# A minibinder at the sheet edge of cobalt-precorrin 5A hydrolase

A methionine on an exposed strand of cobalt-precorrin 5A hydrolase sat at the centre of this site, offering its backbone to a strand of the 76-residue starting minibinder and its side chain to a helix. Every structure and every effect on binding described here came from computation, with no experiment behind it.

Target sequence: MARVRCITEMGMGVDVHGKDATKAAKRAVSDAIRHSSLGFFRMLGKTAKDMFVDVTIAVPDPSLVDTAAVAKELPYGTITVTAVKGGLEIPAETGGDSVVIANAAVIVSLDDGR

Starting binder: GTRIKDLGLRARLPDDDVPELLAAMNELAVTFVRLAEEDKDAEVVREKYEAIAKKKLAEIDPSAEVDVGVDIEPVN

Structure prediction before any mutation:
Amino acid sequence: MARVRCITEMGMGVDVHGKDATKAAKRAVSDAIRHSSLGFFRMLGKTAKDMFVDVTIAVPDPSLVDTAAVAKELPYGTITVTAVKGGLEIPAETGGDSVVIANAAVIVSLDDGR
Amino acid sequence: GTRIKDLGLRARLPDDDVPELLAAMNELAVTFVRLAEEDKDAEVVREKYEAIAKKKLAEIDPSAEVDVGVDIEPVN
Repeated sequence: MARVRCITEMGMGVDVHGKDATKAAKRAVSDAIRHSSLGFFRMLGKTAKDMFVDVTIAVPDPSLVDTAAVAKELPYGTITVTAVKGGLEIPAETGGDSVVIANAAVIVSLDDGR
Repeated sequence: GTRIKDLGLRARLPDDDVPELLAAMNELAVTFVRLAEEDKDAEVVREKYEAIAKKKLAEIDPSAEVDVGVDIEPVN
């Protein structure tokens, strides 16, 4: 067991046109890391390359998520993005686009020196 | 009804059960939709949702830091 978990960030993101699960997922990740951006910044120095960032995205159809594009929302570390079934799709009642809600869990861990 | 323009729920959890947290987030998304359907007042919906979200996440991790953002508008 070489990794020490430092922080878990959760976020929720929406795409109001309902057609872009990747955009909803990117917003969920951005939302999750927003309030801890100073923490990520303080870790940039000597430990940034040792940082592991495991992202789980929950959306109604995970096959629609471009996980490589989502990974670009994360500035540093060894990044893994996995999409799973979850989230919510809200159909338009009248005269509008459906909405997709994505959930994100972002786990930051560090190598314990191995 | 109402139209969702933006929804965010941010939580920082130093210790966690990630599968349980993701299930809770999904339940909160469902709860939000129900609240938005039941009430036309965006501020009332936001206040109700925030209270529920804080309670639910605190049950999983009492040290959870929770911040909620909601932007909705009436459609008529």

That methionine was the target's M10. The binder's first strand ran alongside target residues T8 to M12, and its first helix lay across the face of the sheet, reaching target L88 and I90. Each variant was made from the current lead, the best design up to that point, and compared with it.

## The first strand and its loop

The mutation D15→S changed a binder loop residue that had no lasting contact with the target. Upon this change, the complex was predicted to form more readily, and the variant became the current lead. S15 made a backbone hydrogen bond to target T8 and binder V18 settled against target T56, although binder R10 lost its salt bridge to target D31. A small, neutral residue may have let the loop sit closer.

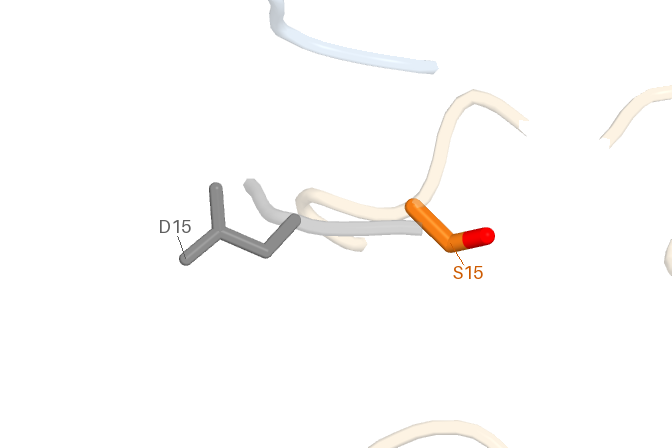
D15→S is shown with the old side chain gray and the new one orange; target residues, blue in close-ups, are too distant to appear here. Here and below, any dashes link polar atoms that lie close in one sampled model; only those that persist from model to model count as bonds in the text.

D6→H and L9→I came together in the first strand, where D6 grazed target V14 and L9 met target M12 through both packing and a backbone hydrogen bond. The variant was expected to bind less tightly than the current lead. H6 brushed target D31, while I9 still touched M12 but hydrogen-bonded to D31 instead. Weaker strand pairing was a possible cause.

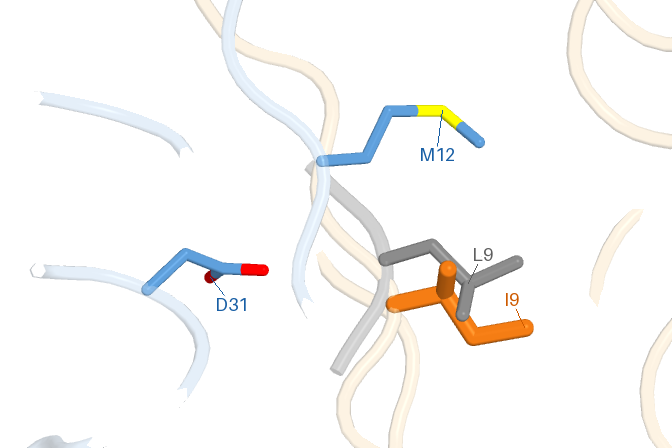
L9→I is shown with target M12 and D31.

L9→I was then made alone, replacing the same leucine against target M12. The bottom line was poorer predicted binding. I9 kept both interactions with M12 and added a backbone hydrogen bond to target D31, so the contacts did not explain the decline.

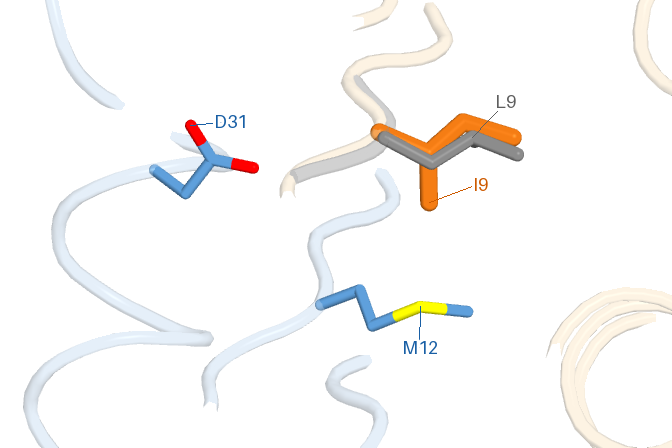
The single mutation L9→I is shown beside target M12 and D31.

D6→S removed the charge from the residue that skimmed target V14. The modelled grip on the target loosened. Serine made the same faint contact, leaving no evident cause at the interface.

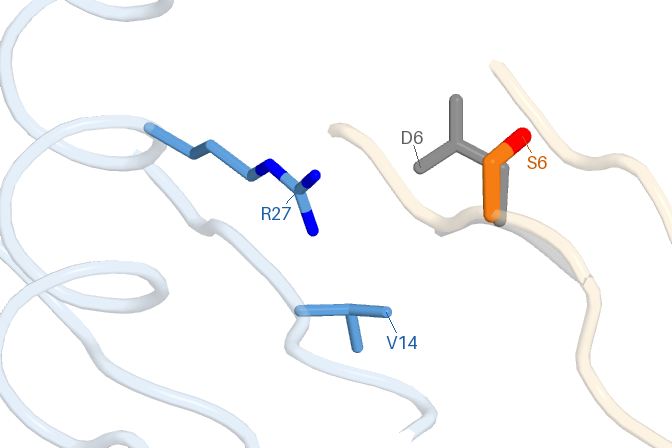
D6→S is shown with target V14 and R27.

L7→Y put an aromatic ring where leucine rested on target M12 and V14. Predicted engagement of the target waned. Tyrosine kept both partners and reached target I101, but binder L9 lost its backbone bond to M12, and binder A29 came away from target M12 and L88. The ring probably gained its extra contact by displacing its neighbours.

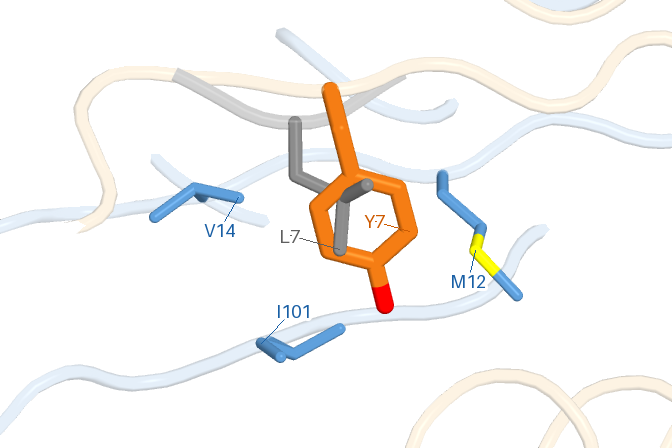
L7→Y is shown against target M12, V14 and I101.

The next variant combined R10→Q, A11→D and V75→F. R10 had leaned on target D31, A11 had packed and paired backbones with target M10, and V75 had just reached target E93. With these mutations, the complex was computed to form less readily. The binder shifted: Q10 grazed target V4 and R5, F75 met target V16, D11 held no stable contact, and binder L7 and L9 left target M12. A carboxylate facing methionine was a plausible culprit, though it was not tested alone.

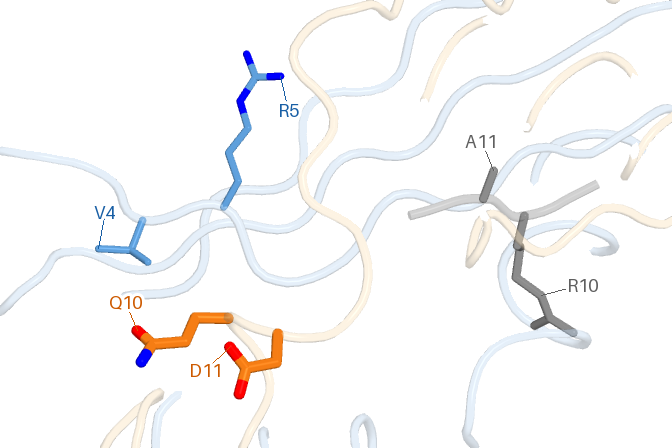
R10→Q and A11→D are shown with target V4 and R5, the old binder overlaid on the new pose.

D16→E lengthened a loop residue that lightly touched target T8 and I107. This variant was expected to bind about as well as the current lead and was not kept. Glutamate lay against target C6, a contact that apparently added little.

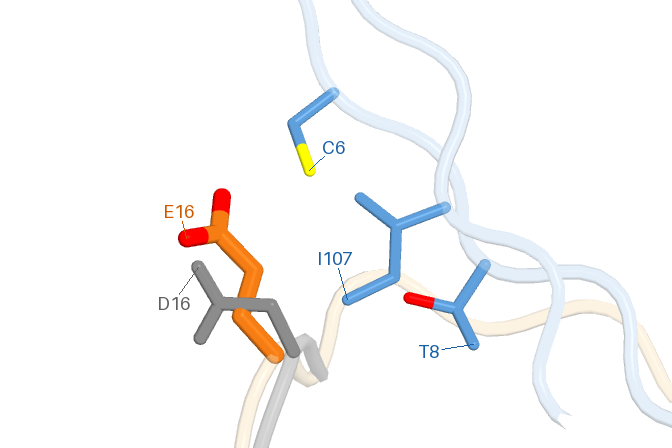
D16→E is shown with target C6, T8 and I107.

## The helix on the face of the sheet

D6→L, D16→I and M25→L were made together. The two aspartates had only glancing contacts, whereas M25 in the helix lay across target M10, G11, M12 and N103. The upshot was far poorer predicted binding. L6 reached target M12 and I16 made a backbone hydrogen bond to target R5, but L25 missed G11, and binder L9 lost its backbone pairing with M12. Branched leucine may have fitted less well than flexible methionine, though either aspartate mutation could have contributed.

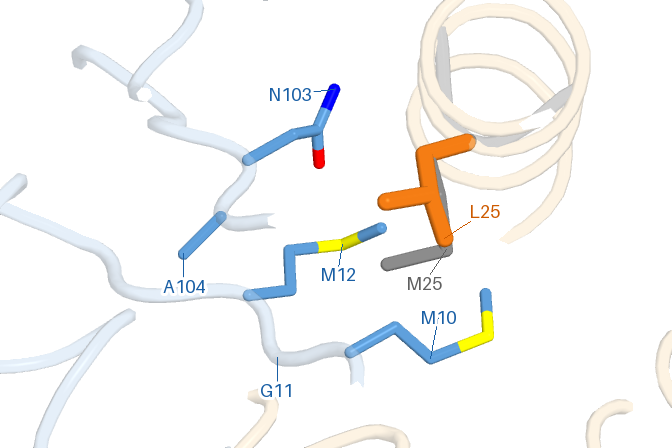
M25→L is shown over target M10, G11, M12, N103 and A104.

A23→E, N26→D and G69→D added three acidic side chains. Of the old residues, only N26 had a steady contact, touching target G87 and hydrogen-bonding to its backbone. The modelled grip tightened, and all three mutations entered the current lead. D26 kept that bond, packed against target G86 and added a hydrogen bond to target N103. D69, on the second strand, formed a salt bridge with target R34, while E23 found no partner. Binder L22 also gained target M10 and A104. The new polar pairings offered a likely explanation, but their contributions could not be separated.

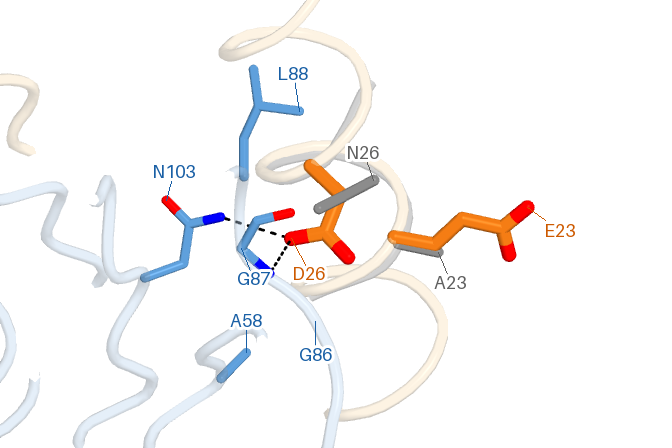
N26→D and A23→E are shown with target A58, G86, G87, L88 and N103.

G1→V was paired with L22→K. G1 had hardly touched target E93, while L22 filled a largely nonpolar patch formed by target M10, T56, A58, N103, A104 and A105. Predicted engagement fell sharply. V1 had no stable contact, and K22 retained only A58 from that patch, turning toward target V84 and the backbone of target K85. Binder D16 also lost a salt bridge with target R5. The cost of burying a charge probably drove the lysine out.

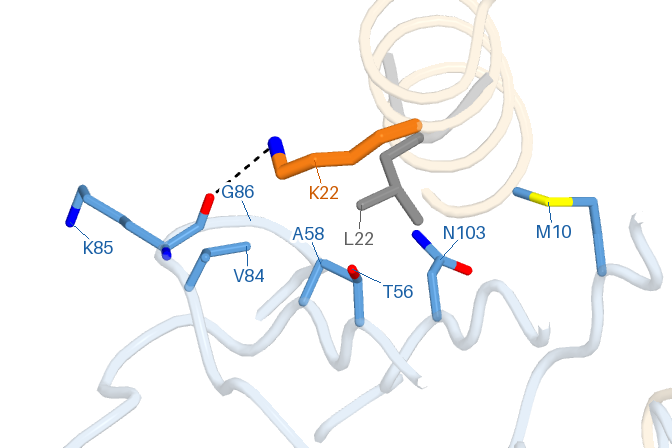
L22→K is shown among target M10, T56, A58, V84 and K85.

## Around the target's M10 and M12

L9→I returned, now with Y49→M in the second helix. L9 was paired with the backbone of target M12, which Y49 only brushed. Upon the double mutation, the complex was predicted to form more readily, and both changes were carried forward. I9 kept the pairing and added packing against M12, while M49 had no steady target contact. Binder F32 and V33 gained target M12 and L88 respectively, and binder R10 regained its salt bridge, although binder L7 and M25 left target M12 and G11 respectively.

Since L9→I alone had fared worse earlier, its effect seemed to depend on context. M49 may have allowed the binder's core to repack, but it was never tested alone, and the three acidic mutations had also arrived in the meantime.

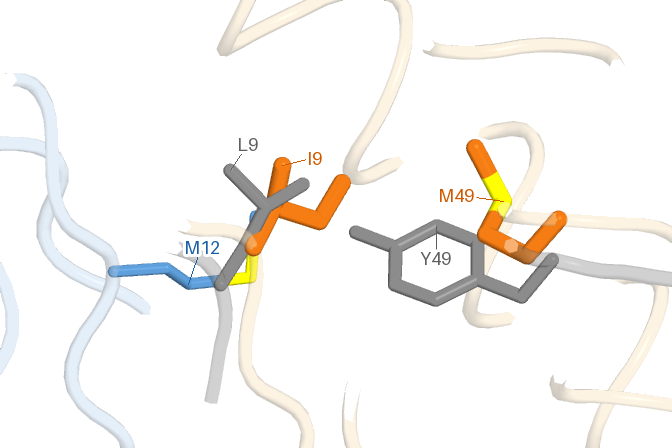
L9→I and Y49→M are shown with target M12.

L22→N placed an amide of similar size where leucine spanned the patch between target M10, T56 and A105. The variant was expected to bind far less tightly than the current lead. N22 touched only target A58, and binder I9 lost its backbone bond to target M12. This single mutation gave the clearest evidence that the patch favored a hydrophobic side chain.

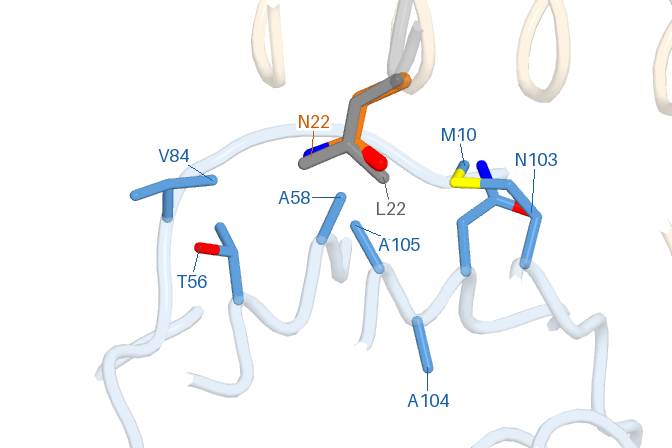
L22→N is shown with target M10, T56, A58, N103 and A105.

D6→P, L22→F and V33→K followed. D6 still grazed target V14, L22 occupied its patch, and V33 rested on target L88 and I90. The net result was much poorer predicted binding. P6 remained marginal, and F22 kept all of leucine's partners while adding target V84. However, K33 lost L88, and binder I9 lost its pairing with target M12. An oversized ring, a proline in the strand or a charge on a greasy surface could each have been responsible.

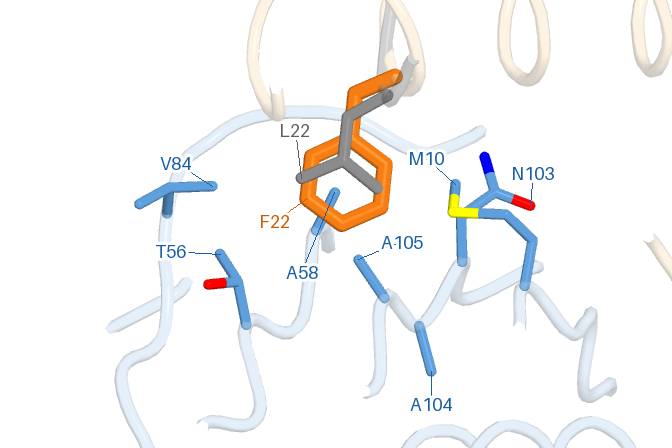
L22→F is shown with target M10, T56, A58, V84 and A105.

## The loop and the flanks of the interface

P14→L, D17→N and V30→K were combined. P14 made a backbone hydrogen bond to target R5, D17 had no regular partner, and V30 touched target L88. The modelled grip neither tightened nor loosened appreciably, so the current lead stood. Each new residue behaved like its predecessor, with lysine presumably using its aliphatic stem against L88.

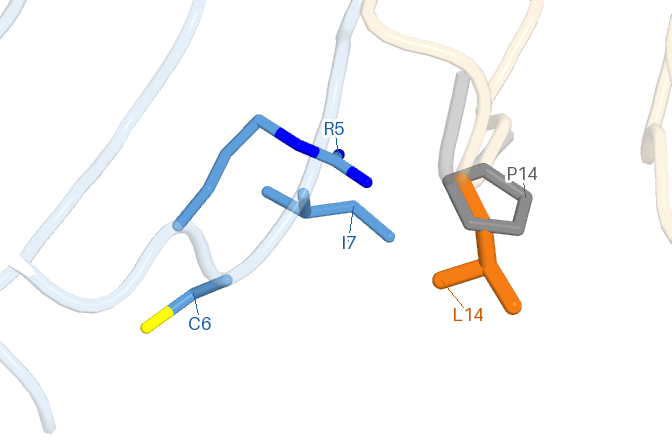
P14→L is shown near target R5, C6 and I7.

P14→L was tried again at the contact with target R5, this time with A58→G at a second-helix position that had no steady target contact. Predicted engagement persisted essentially unchanged, and neither mutation was kept. G58 found no partner and L14 preserved the bond to R5, consistent with a backbone interaction that did not require proline.

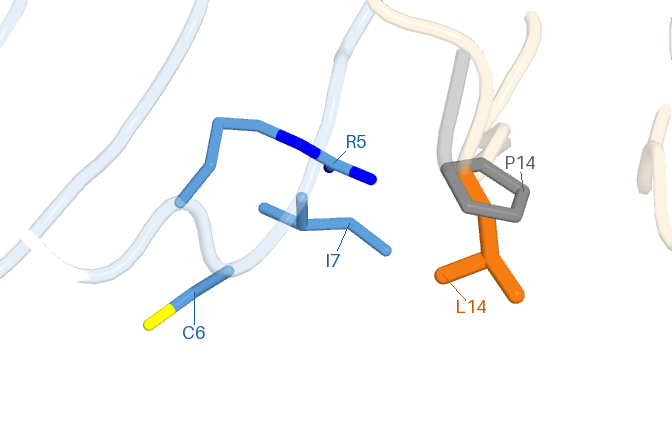
P14→L is shown in this variant beside target R5, C6 and I7.

T31→E changed a first-helix residue with no lasting hold on the target. Upon this mutation, the complex was computed to form about as readily, and the current lead was retained. Glutamate likewise made no stable contact, probably remaining in solvent.

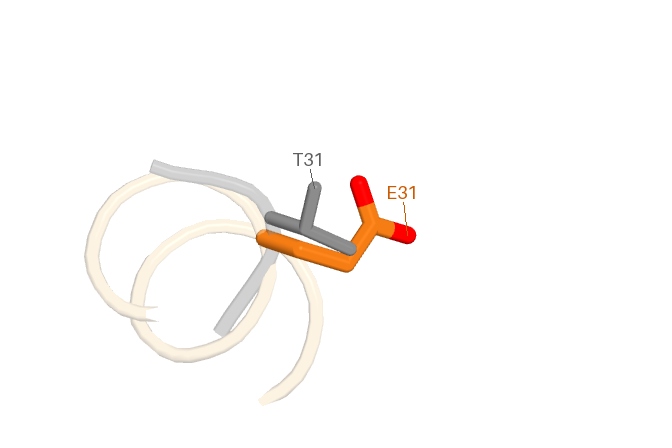
T31→E is shown with no target residue near enough to draw.

R12→P came with L21→S. R12 had lain against target I7, formed a salt bridge with target E9 and hydrogen-bonded to the backbone of target S36, while L21 touched target M10. The variant was expected to bind less tightly than the current lead. S21 still reached M10, but P12 only skimmed the target strand, and binder L13 and S15 lost their hydrogen bonds to target T8. Proline plausibly distorted the strand besides removing the charge pair, although the serine may have shared the blame.

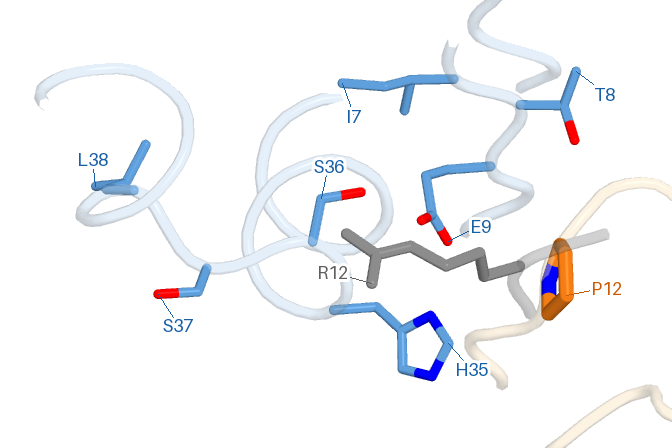
R12→P is shown with target I7, T8, E9, H35 and S36.

## The interface as a whole

The best design carried L9→I, D15→S, A23→E, N26→D, Y49→M and G69→D. It was predicted to bind far better than the starting binder, with a confidently modelled interface.

Final binder: GTRIKDLGIRARLPSDDVPELLEAMDELAVTFVRLAEEDKDAEVVREKMEAIAKKKLAEIDPSAEVDVDVDIEPVN

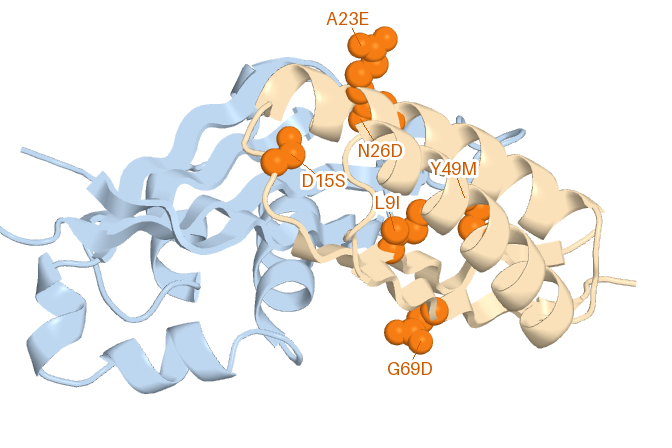
The final complex is shown with the target pale blue, the binder pale orange and the side chains that differ from the start as orange spheres.

The predictions favored a binder strand whose positions 9, 11 and 13 paired with the backbones of target M12, M10 and T8, with a small nonpolar residue at 11. On the helix, they favored leucine at 22, supported by V18, L21 and M25 over the sheet and by A29 and V33 near target L88. Around this core, the preferred design placed arginines at 10 and 12 against target D31 and E9, serine at 15 near target T8, and aspartates at 16, 26 and 69 against target R5, N103 and R34.

Binder positions 14, 17, 30, 31 and 58 tolerated the substitutions tried. The predictions argued most strongly against a polar or charged residue at 22, and also against tyrosine at 7 or serine at 6. Aspartate at 11, proline in the first strand, phenylalanine at 22 and leucine at 25 were suspect only from combined mutations. Extra side-chain contacts were not favored when they came at the cost of backbone pairing with the target's strand.